Q: The target is a cupin type-2 domain-containing protein: MQVLKNAQHQSQQGSPDWFSGTVHIDSLFAQQEPAYVSGGRVTFQPQARTAWHTHPLGQILLVTAGLGYVQKWGDPRQMIQPGDIVVIAPNEKHWHGASEQQFMTHIALQEAQQGQVVTWLEHVVDEQYLDLASGEHNEH

The starting design is an 88-residue minibinder: SPEERKEAAIELQNAMIKLYNELAEKVKKNPDKEVEIPMSPEEIRAVLKKLFGDEADKFGPDAGGGKLKLSPKQAKIMLKKLKNALFV

The predicted pose of the binder on its target:
Amino acid sequence: MQVLKNAQHQSQQGSPDWFSGTVHIDSLFAQQEPAYVSGGRVTFQPQARTAWHTHPLGQILLVTAGLGYVQKWGDPRQMIQPGDIVVIAPNEKHWHGASEQQFMTHIALQEAQQGQVVTWLEHVVDEQYLDLASGEHNEH
Amino acid sequence: SPEERKEAAIELQNAMIKLYNELAEKVKKNPDKEVEIPMSPEEIRAVLKKLFGDEADKFGPDAGGGKLKLSPKQAKIMLKKLKNALFV
């Protein structure tokens, strides 16, 4: 048994190849055979978000601070707040990130399948991020 | 020890994130040039084993002298492998 102290984590900036805006990643624990689960703490500045992506074995998000969004492809965007748990199915196309005016922090838990953790797709453009087609963010 | 293995696994994950960011930047600036990244031989072996498994020796980048040296083709392959192995 090991206790990994919070002060031991090194923050890394997320790549613009698969993030929009400013994102910081703390690796909390990594895959250790025979287990392939890994965990990170991800902090999104306001309006920052992932690209669209899938996970071969799904993903679990534990929201810990701020205010954010998650969206499954084809569904309306959903707001997420501290204490919420997001369960993303295997190969489900989705994105997540911070709200327009508040940062968001979540823990992300995912499992590798044959060395593959994620498939990154296209960036979430502003029209998708604001969810303009659903009307939930139309002030008028 | 189990504690040392867990710490090494976290260090490897952080090294892979850092490597992706440095490699992606260098390839964007000079896509047709050889890339050199300062890395210890131990880090290079660990990253290659993690990304390529039993095929790590077949990938075969030059790892001598405390540097990871990649041809333009090897750099693009490395970026693709890192992209698929890194989470959010």
């Amino acid at each position: 048994m090991q206790v990994l102290k919070n002060a031991q984590h090194q923050s890394q900036q997320g790549s613009p190849d698969w993030f929009s805006g400013t994102v910081h990643i703390d690796s909390l624990f990594a895959q250790q055979e025979p287990a392939y689960v890994s965990g990170g703490r991800v902090t999104f500045q306001p309006q920052a978000r992932t690209a669209w992506h899938t996970h071969p074995l799904g993903q679990i998000l534990l929201v810990t601070a701020g205010l954010g969004y998650v969206q499954k492809w084809g569904d309306p965007r959903q707001m997420i707040q501290p204490g919420d748990i997001v369960v993303i199915a295997p190969n489900e196309k989705h994105w997540h990130g911070a709200s327009e005016q508040q940062f968001m922090t979540h823990i992300a838990l995912q499992e590798a399948q044959q060395g593959q953790v994620v498939t990154w797709l296209e960036h979430v453009v502003d029209e998708q991020y604001l969810d303009l087609a659903s009307g939930e963010h139309n002030e008028h | 020890s189990p504690e040392e293995r867990k710490e090494a696994a976290i260090e490897l994950q952080n090294a892979m994130i850092k490597l992706y960011n440095e490699l992606a930047e260098k390839v964007k600036k000079n896509p047709d040039k050889e890339v050199e990244i300062p890395m210890s031989p131990e880090e290079i072996r660990a990253v290659l084993k993690k990304l390529f498994g039993d095929e790590a020796d077949k990938f075969g980048p030059d790892a001598g002298g405390g540097k990871l040296k990649l041809s333009p083709k090897q750099a693009k392959i490395m970026l693709k492998k890192l992209k698929n192995a890194l989470f959010v």

Where do they meet?

A: The binder's first helix runs from target Q2 and Q32, past F29 and S27, to the loop bearing D17 and W18. Its third helix and tail lie around target W18 and W120. All structures and effects here come from computational prediction, with nothing measured.

Q: What happens with binder substitutions N21Q and V88M?

A: N21, in the first helix, hydrogen-bonds to the backbone of target Q13, and terminal V88 nestles among target F19, T50, H53, H96 and W120. The pair brings a large predicted loss. No reliable binding arrangement emerges, and neither substitution can be blamed alone.

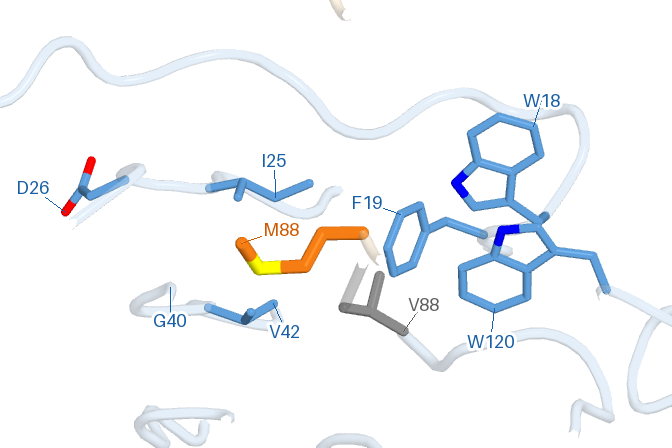
V88M is shown near target F19, I25 and W120, with the old side chain gray, the new one orange and target residues blue. These views use one predicted model apiece and draw its polar contacts as dashes; the description keeps to bonds found in a majority of the models.

Q: And K6Q?

A: K6, early in the first helix, rests against target Q2 and Q32. Glutamine is expected to enhance affinity, and this design becomes the incumbent, the base for further steps. It touches target Q2, L4 and F29 and hydrogen-bonds to the A30 backbone, suggesting that a neutral amide suits this partly nonpolar patch.

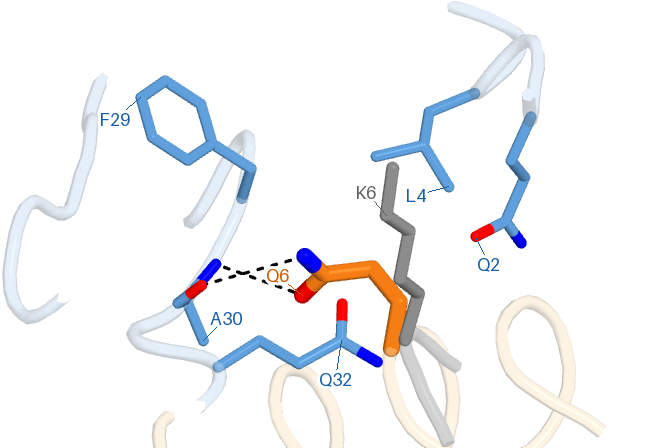
K6Q is shown with target Q2, L4, F29 and A30.

Q: What about N14E with Y20F?

A: Along the same helix, N14 hydrogen-bonds to target S27, while Y20 lies against target S15, D17 and W18 and hydrogen-bonds to D17. Together the substitutions are expected to hurt badly. The binder's placement becomes uncertain, perhaps because polar anchors are disturbed.

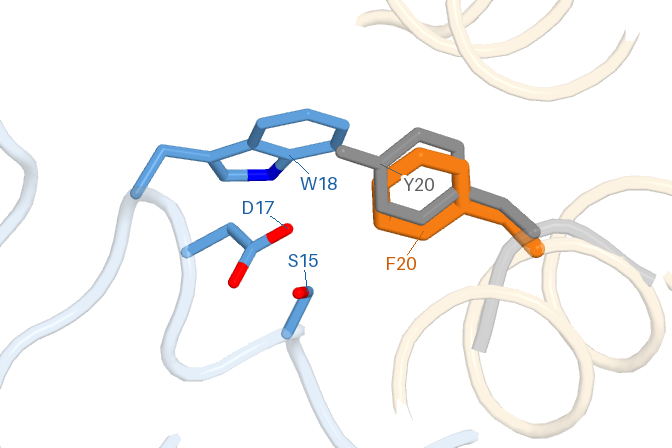
Y20F is shown with target S15, D17 and W18.

Q: How does K28I fare?

A: K28, late in the first helix, forms a salt bridge with target D17. The predicted loss is large, with no dependable pose. Isoleucine cannot pair with the acid, which may contribute.

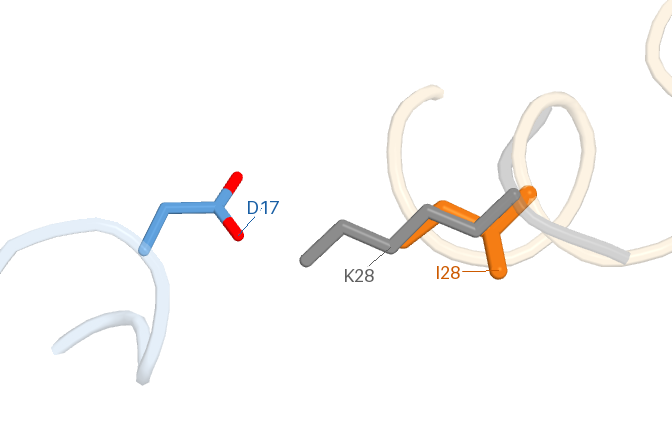
K28I is shown beside target D17.

Q: And K28L?

A: This replaces the same bridging lysine and is expected to reduce affinity, though less severely. Leucine finds no lasting target contact. Lost charge could underlie both results, but the contacts don't explain why isoleucine costs more.

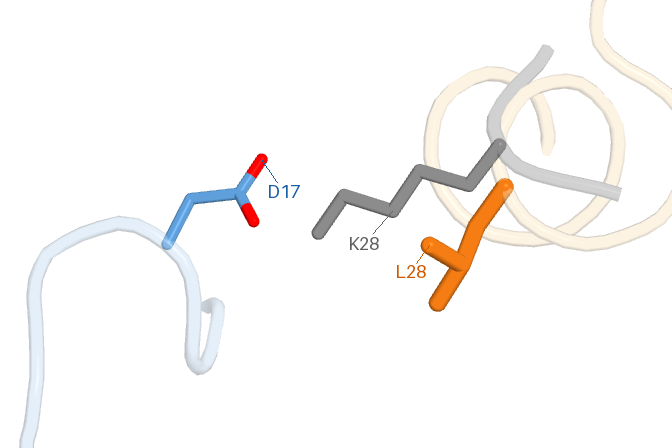
K28L is shown beside target D17.

Q: What does I10K do?

A: I10, in the first helix, covers target L4 and F29. Lysine is expected to hurt. It touches target L28 and F29 and hydrogen-bonds to H9 and the L28 backbone, but binder N21, K28 and V88 lose polar links. Accommodating a charge here may shift the whole binder.

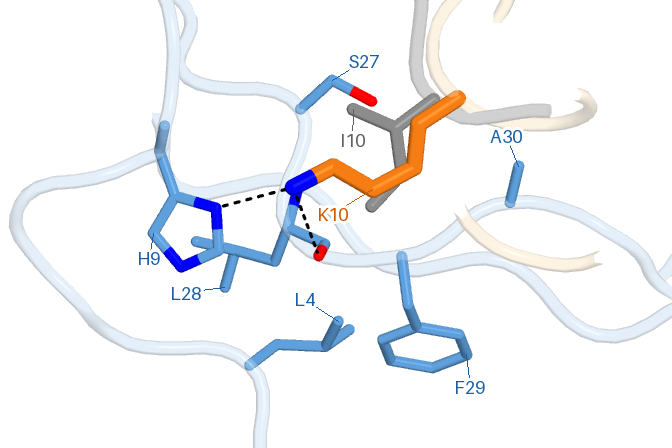
I10K is shown with target L4, H9, L28 and F29.

Q: What about Y20F alone?

A: This removes just the hydroxyl that bonds to target D17. The result is a steep predicted loss, with no trustworthy placement. That hydrogen bond therefore seems important, and the earlier pairing says little about N14E.

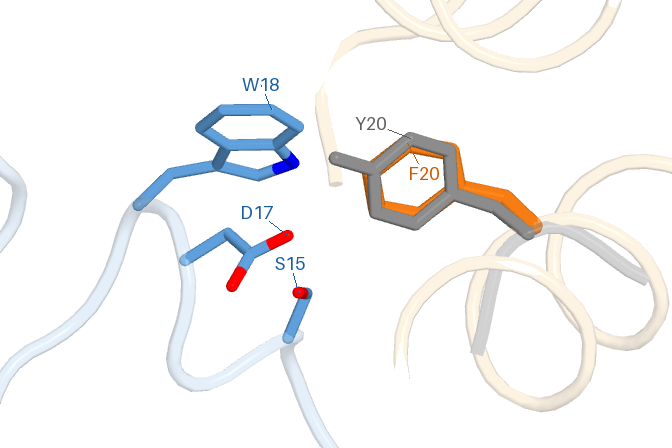
Y20F is shown against target S15, D17 and W18.

Q: And R5Y with F87G?

A: R5, in the first helix, grazes target Q32, while F87, in the tail, sits on target I25, G39, G40 and Q110. This step is a predicted gain, and both substitutions join the incumbent. Y5 leans on target Q32 and hydrogen-bonds to the Q31 backbone. G87 touches little, but binder L86 gains a backbone hydrogen bond to target W120, and V88 reaches target I25 and V42. Glycine may let the tail resettle, though neither substitution's share is isolated.

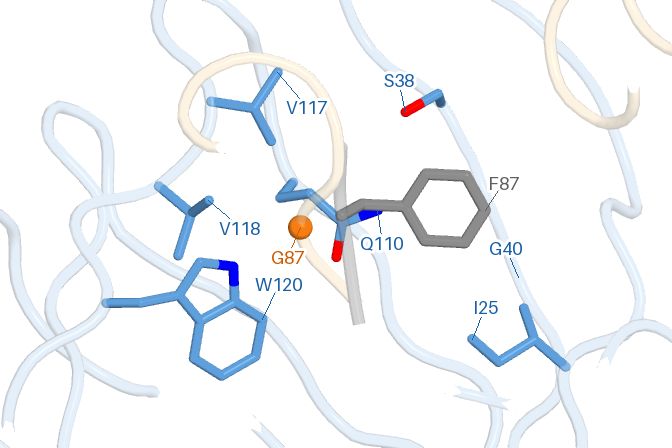
F87G is shown with target I25, G40, Q110 and W120.

Q: What comes of I17K with K28A?

A: I17, in the first helix, contacts target Q12, and K28 pairs with target D17. Affinity is expected to fall. K17 hydrogen-bonds to target S27, but the salt bridge goes and binder V88 leaves target I25. That fits the other K28 variants, although I17K may contribute.

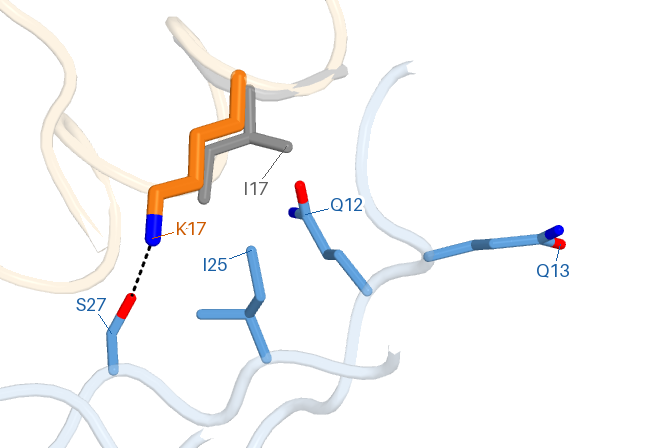
I17K is shown with target Q12 and S27.

Q: And V88F?

A: V88 now touches target F19, I25 and V42, with a backbone hydrogen bond to Q59. Phenylalanine is expected to help and enters the incumbent. It keeps that bond and meets target W18, F19, I25 and W120, probably filling this aromatic pocket more fully.

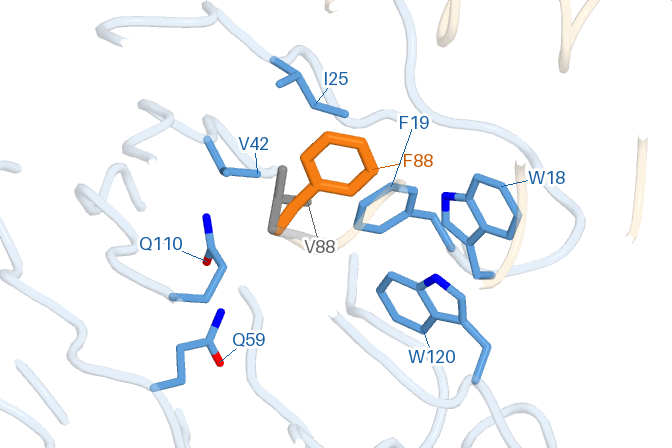
V88F is shown among target W18, F19, I25 and W120.

Q: How about L86V with F88N?

A: L86, in the tail, touches target W18 and makes a backbone bond to W120, while F88 occupies the pocket. A large predicted loss follows. V86 still meets W18 but lacks the bond, N88 only skims the pocket, and binder Y5 loses its hydrogen bond. A small polar residue probably suits the pocket poorly, but valine may share the blame.

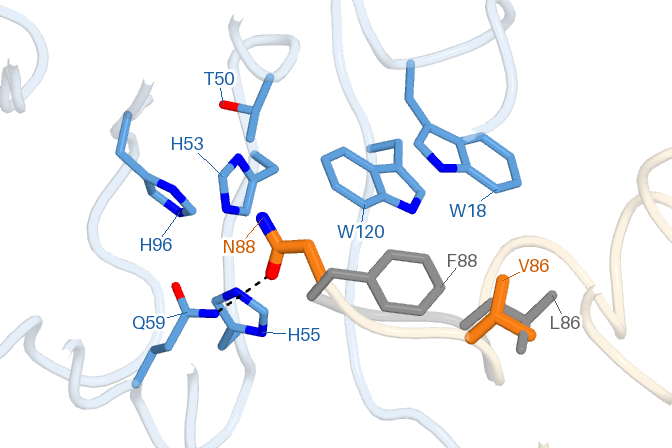
F88N and L86V are shown with target W18, Q59 and W120.

Q: What does K50S do?

A: K50, in the second helix, hydrogen-bonds to target Q31. Predicted affinity is about level, so the incumbent stays. Serine holds no steady contact, though a new hydrogen bond from binder Q13 to target S27 may compensate.

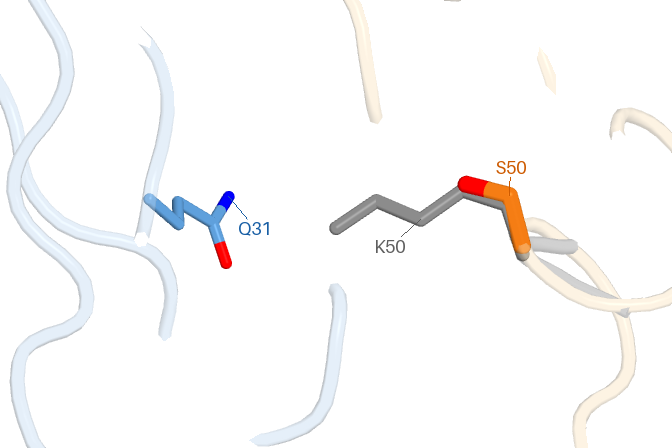
K50S is shown beside target Q31.

Q: And E3F?

A: E3, near the first helix's start, makes a backbone hydrogen bond to target Q2. The prediction hardly moves, and E3 is kept. Phenylalanine preserves that bond and lies against target M1 and Q2, possibly offset by contacts lost at binder Y5 and N14.

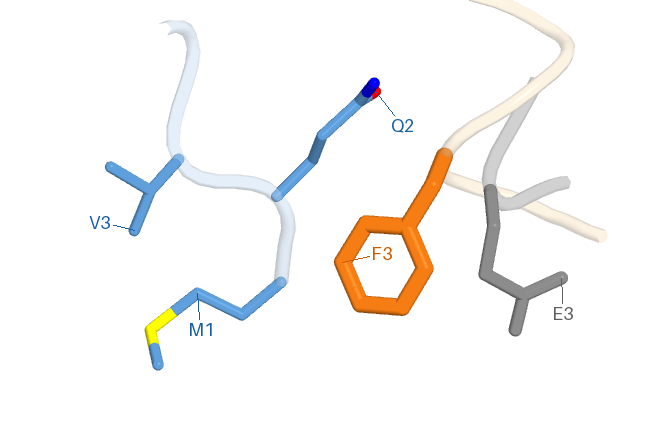
E3F is shown with target M1, Q2 and V3.

Q: What about A85V?

A: A85, in the third helix, only brushes target G115 and V117. Valine is expected to be neutral and is not adopted. Its contact is just as light, so the extra bulk apparently goes unused.

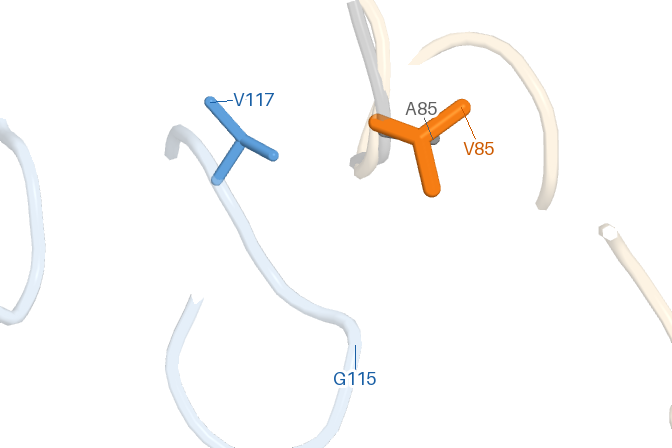
A85V is shown near target G115 and V117.

Q: And A85G?

A: Trimming that same lightly touching alanine leaves predicted affinity much the same, and the incumbent stands. Glycine still grazes both target residues, suggesting the side chain matters little. Binder K50 loses its hydrogen bond at no evident cost.

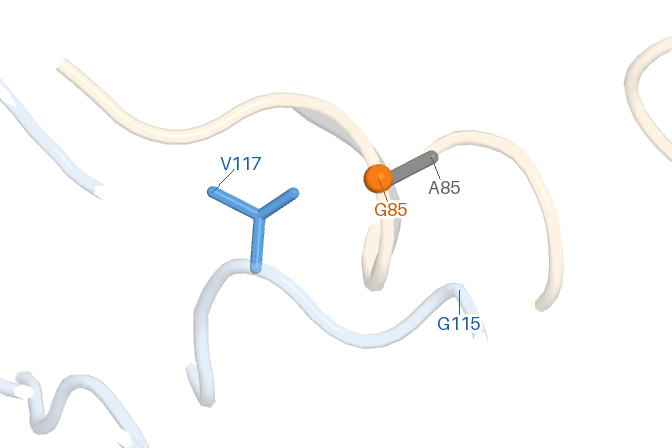
A85G is shown near target G115 and V117.

Q: What happens with Q6E and N21E together?

A: Q6 touches target Q2 and L4 and hydrogen-bonds to Q32 and the A30 backbone. N21 bonds to the backbone of target Q13. The pair is expected to reduce affinity sharply, leaving no well-defined complex. Charged glutamate cannot donate hydrogen bonds as these amides can, which may be why.

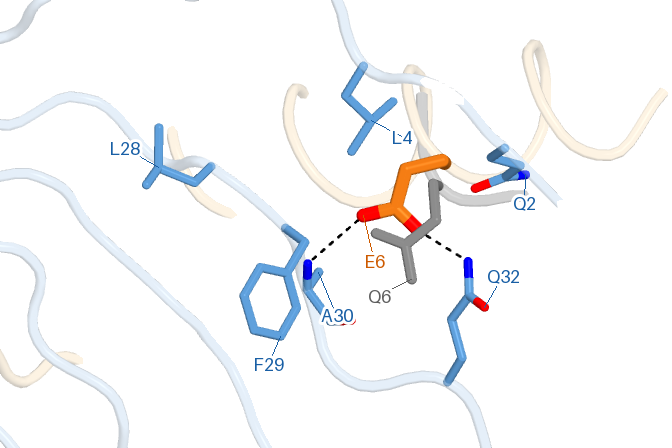
Q6E is shown with target Q2, L4, A30 and Q32.

Q: And Q6E alone?

A: Replacing only the amide that bonds to target A30 and Q32 is also a predicted loss, though smaller. E6 touches target Q2, L4 and Q32 but makes neither bond, and binder Y5 loses its own. The position seems to need a neutral donor, and N21E probably adds harm in the pair.

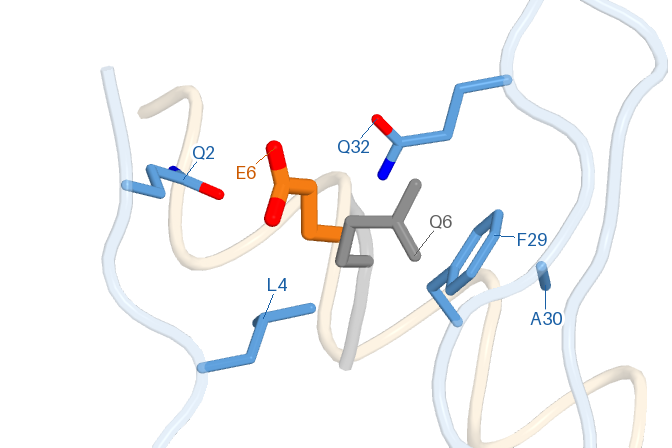
Q6E is shown against target Q2, L4, A30 and Q32.

Q: Which design comes out best overall?

A: The incumbent carrying R5Y, K6Q, F87G and V88F, which has a confidently modelled interface and a large predicted gain over the start: SPEEYQEAAIELQNAMIKLYNELAEKVKKNPDKEVEIPMSPEEIRAVLKKLFGDEADKFGPDAGGGKLKLSPKQAKIMLKKLKNALGF

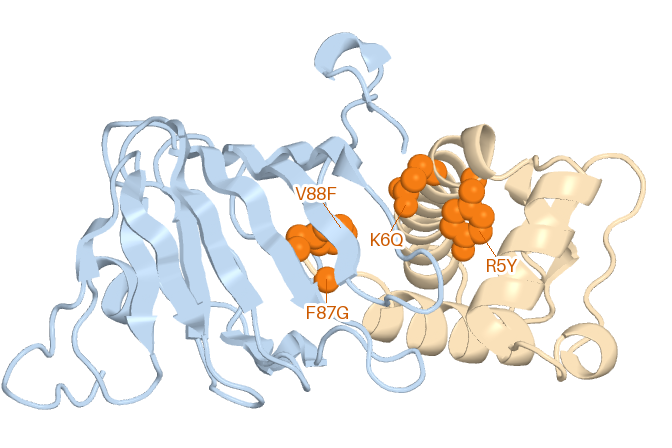
The final complex is shown with the target pale blue, the binder pale orange and side chains that differ from the start as orange spheres.

Q: So what does this target want from a binder?

A: The predictions favor an aromatic ring at binder position 88, among target W18, F19, I25 and W120. Nearby, they keep binder K83 and L86 against target W18, and the N84 backbone paired with target V117 and V118. Glycine at 87 and tyrosine at 5 are favored as a pair.

Along the first helix, they favor glutamine at 6 for the target's A30 backbone, nonpolar isoleucine at 10 over target F29, tyrosine at 20 for target D17, and probably asparagine at 21. Lysine is preferred at 28, although its salt bridge is not evident in the final model.

Binder positions 3, 50 and 85 tolerate the substitutions tried. The predictions argue against a charge at 6, lysine at 10, losing the hydroxyl at 20, aliphatic residues at 28 and, less certainly, a small polar residue at 88.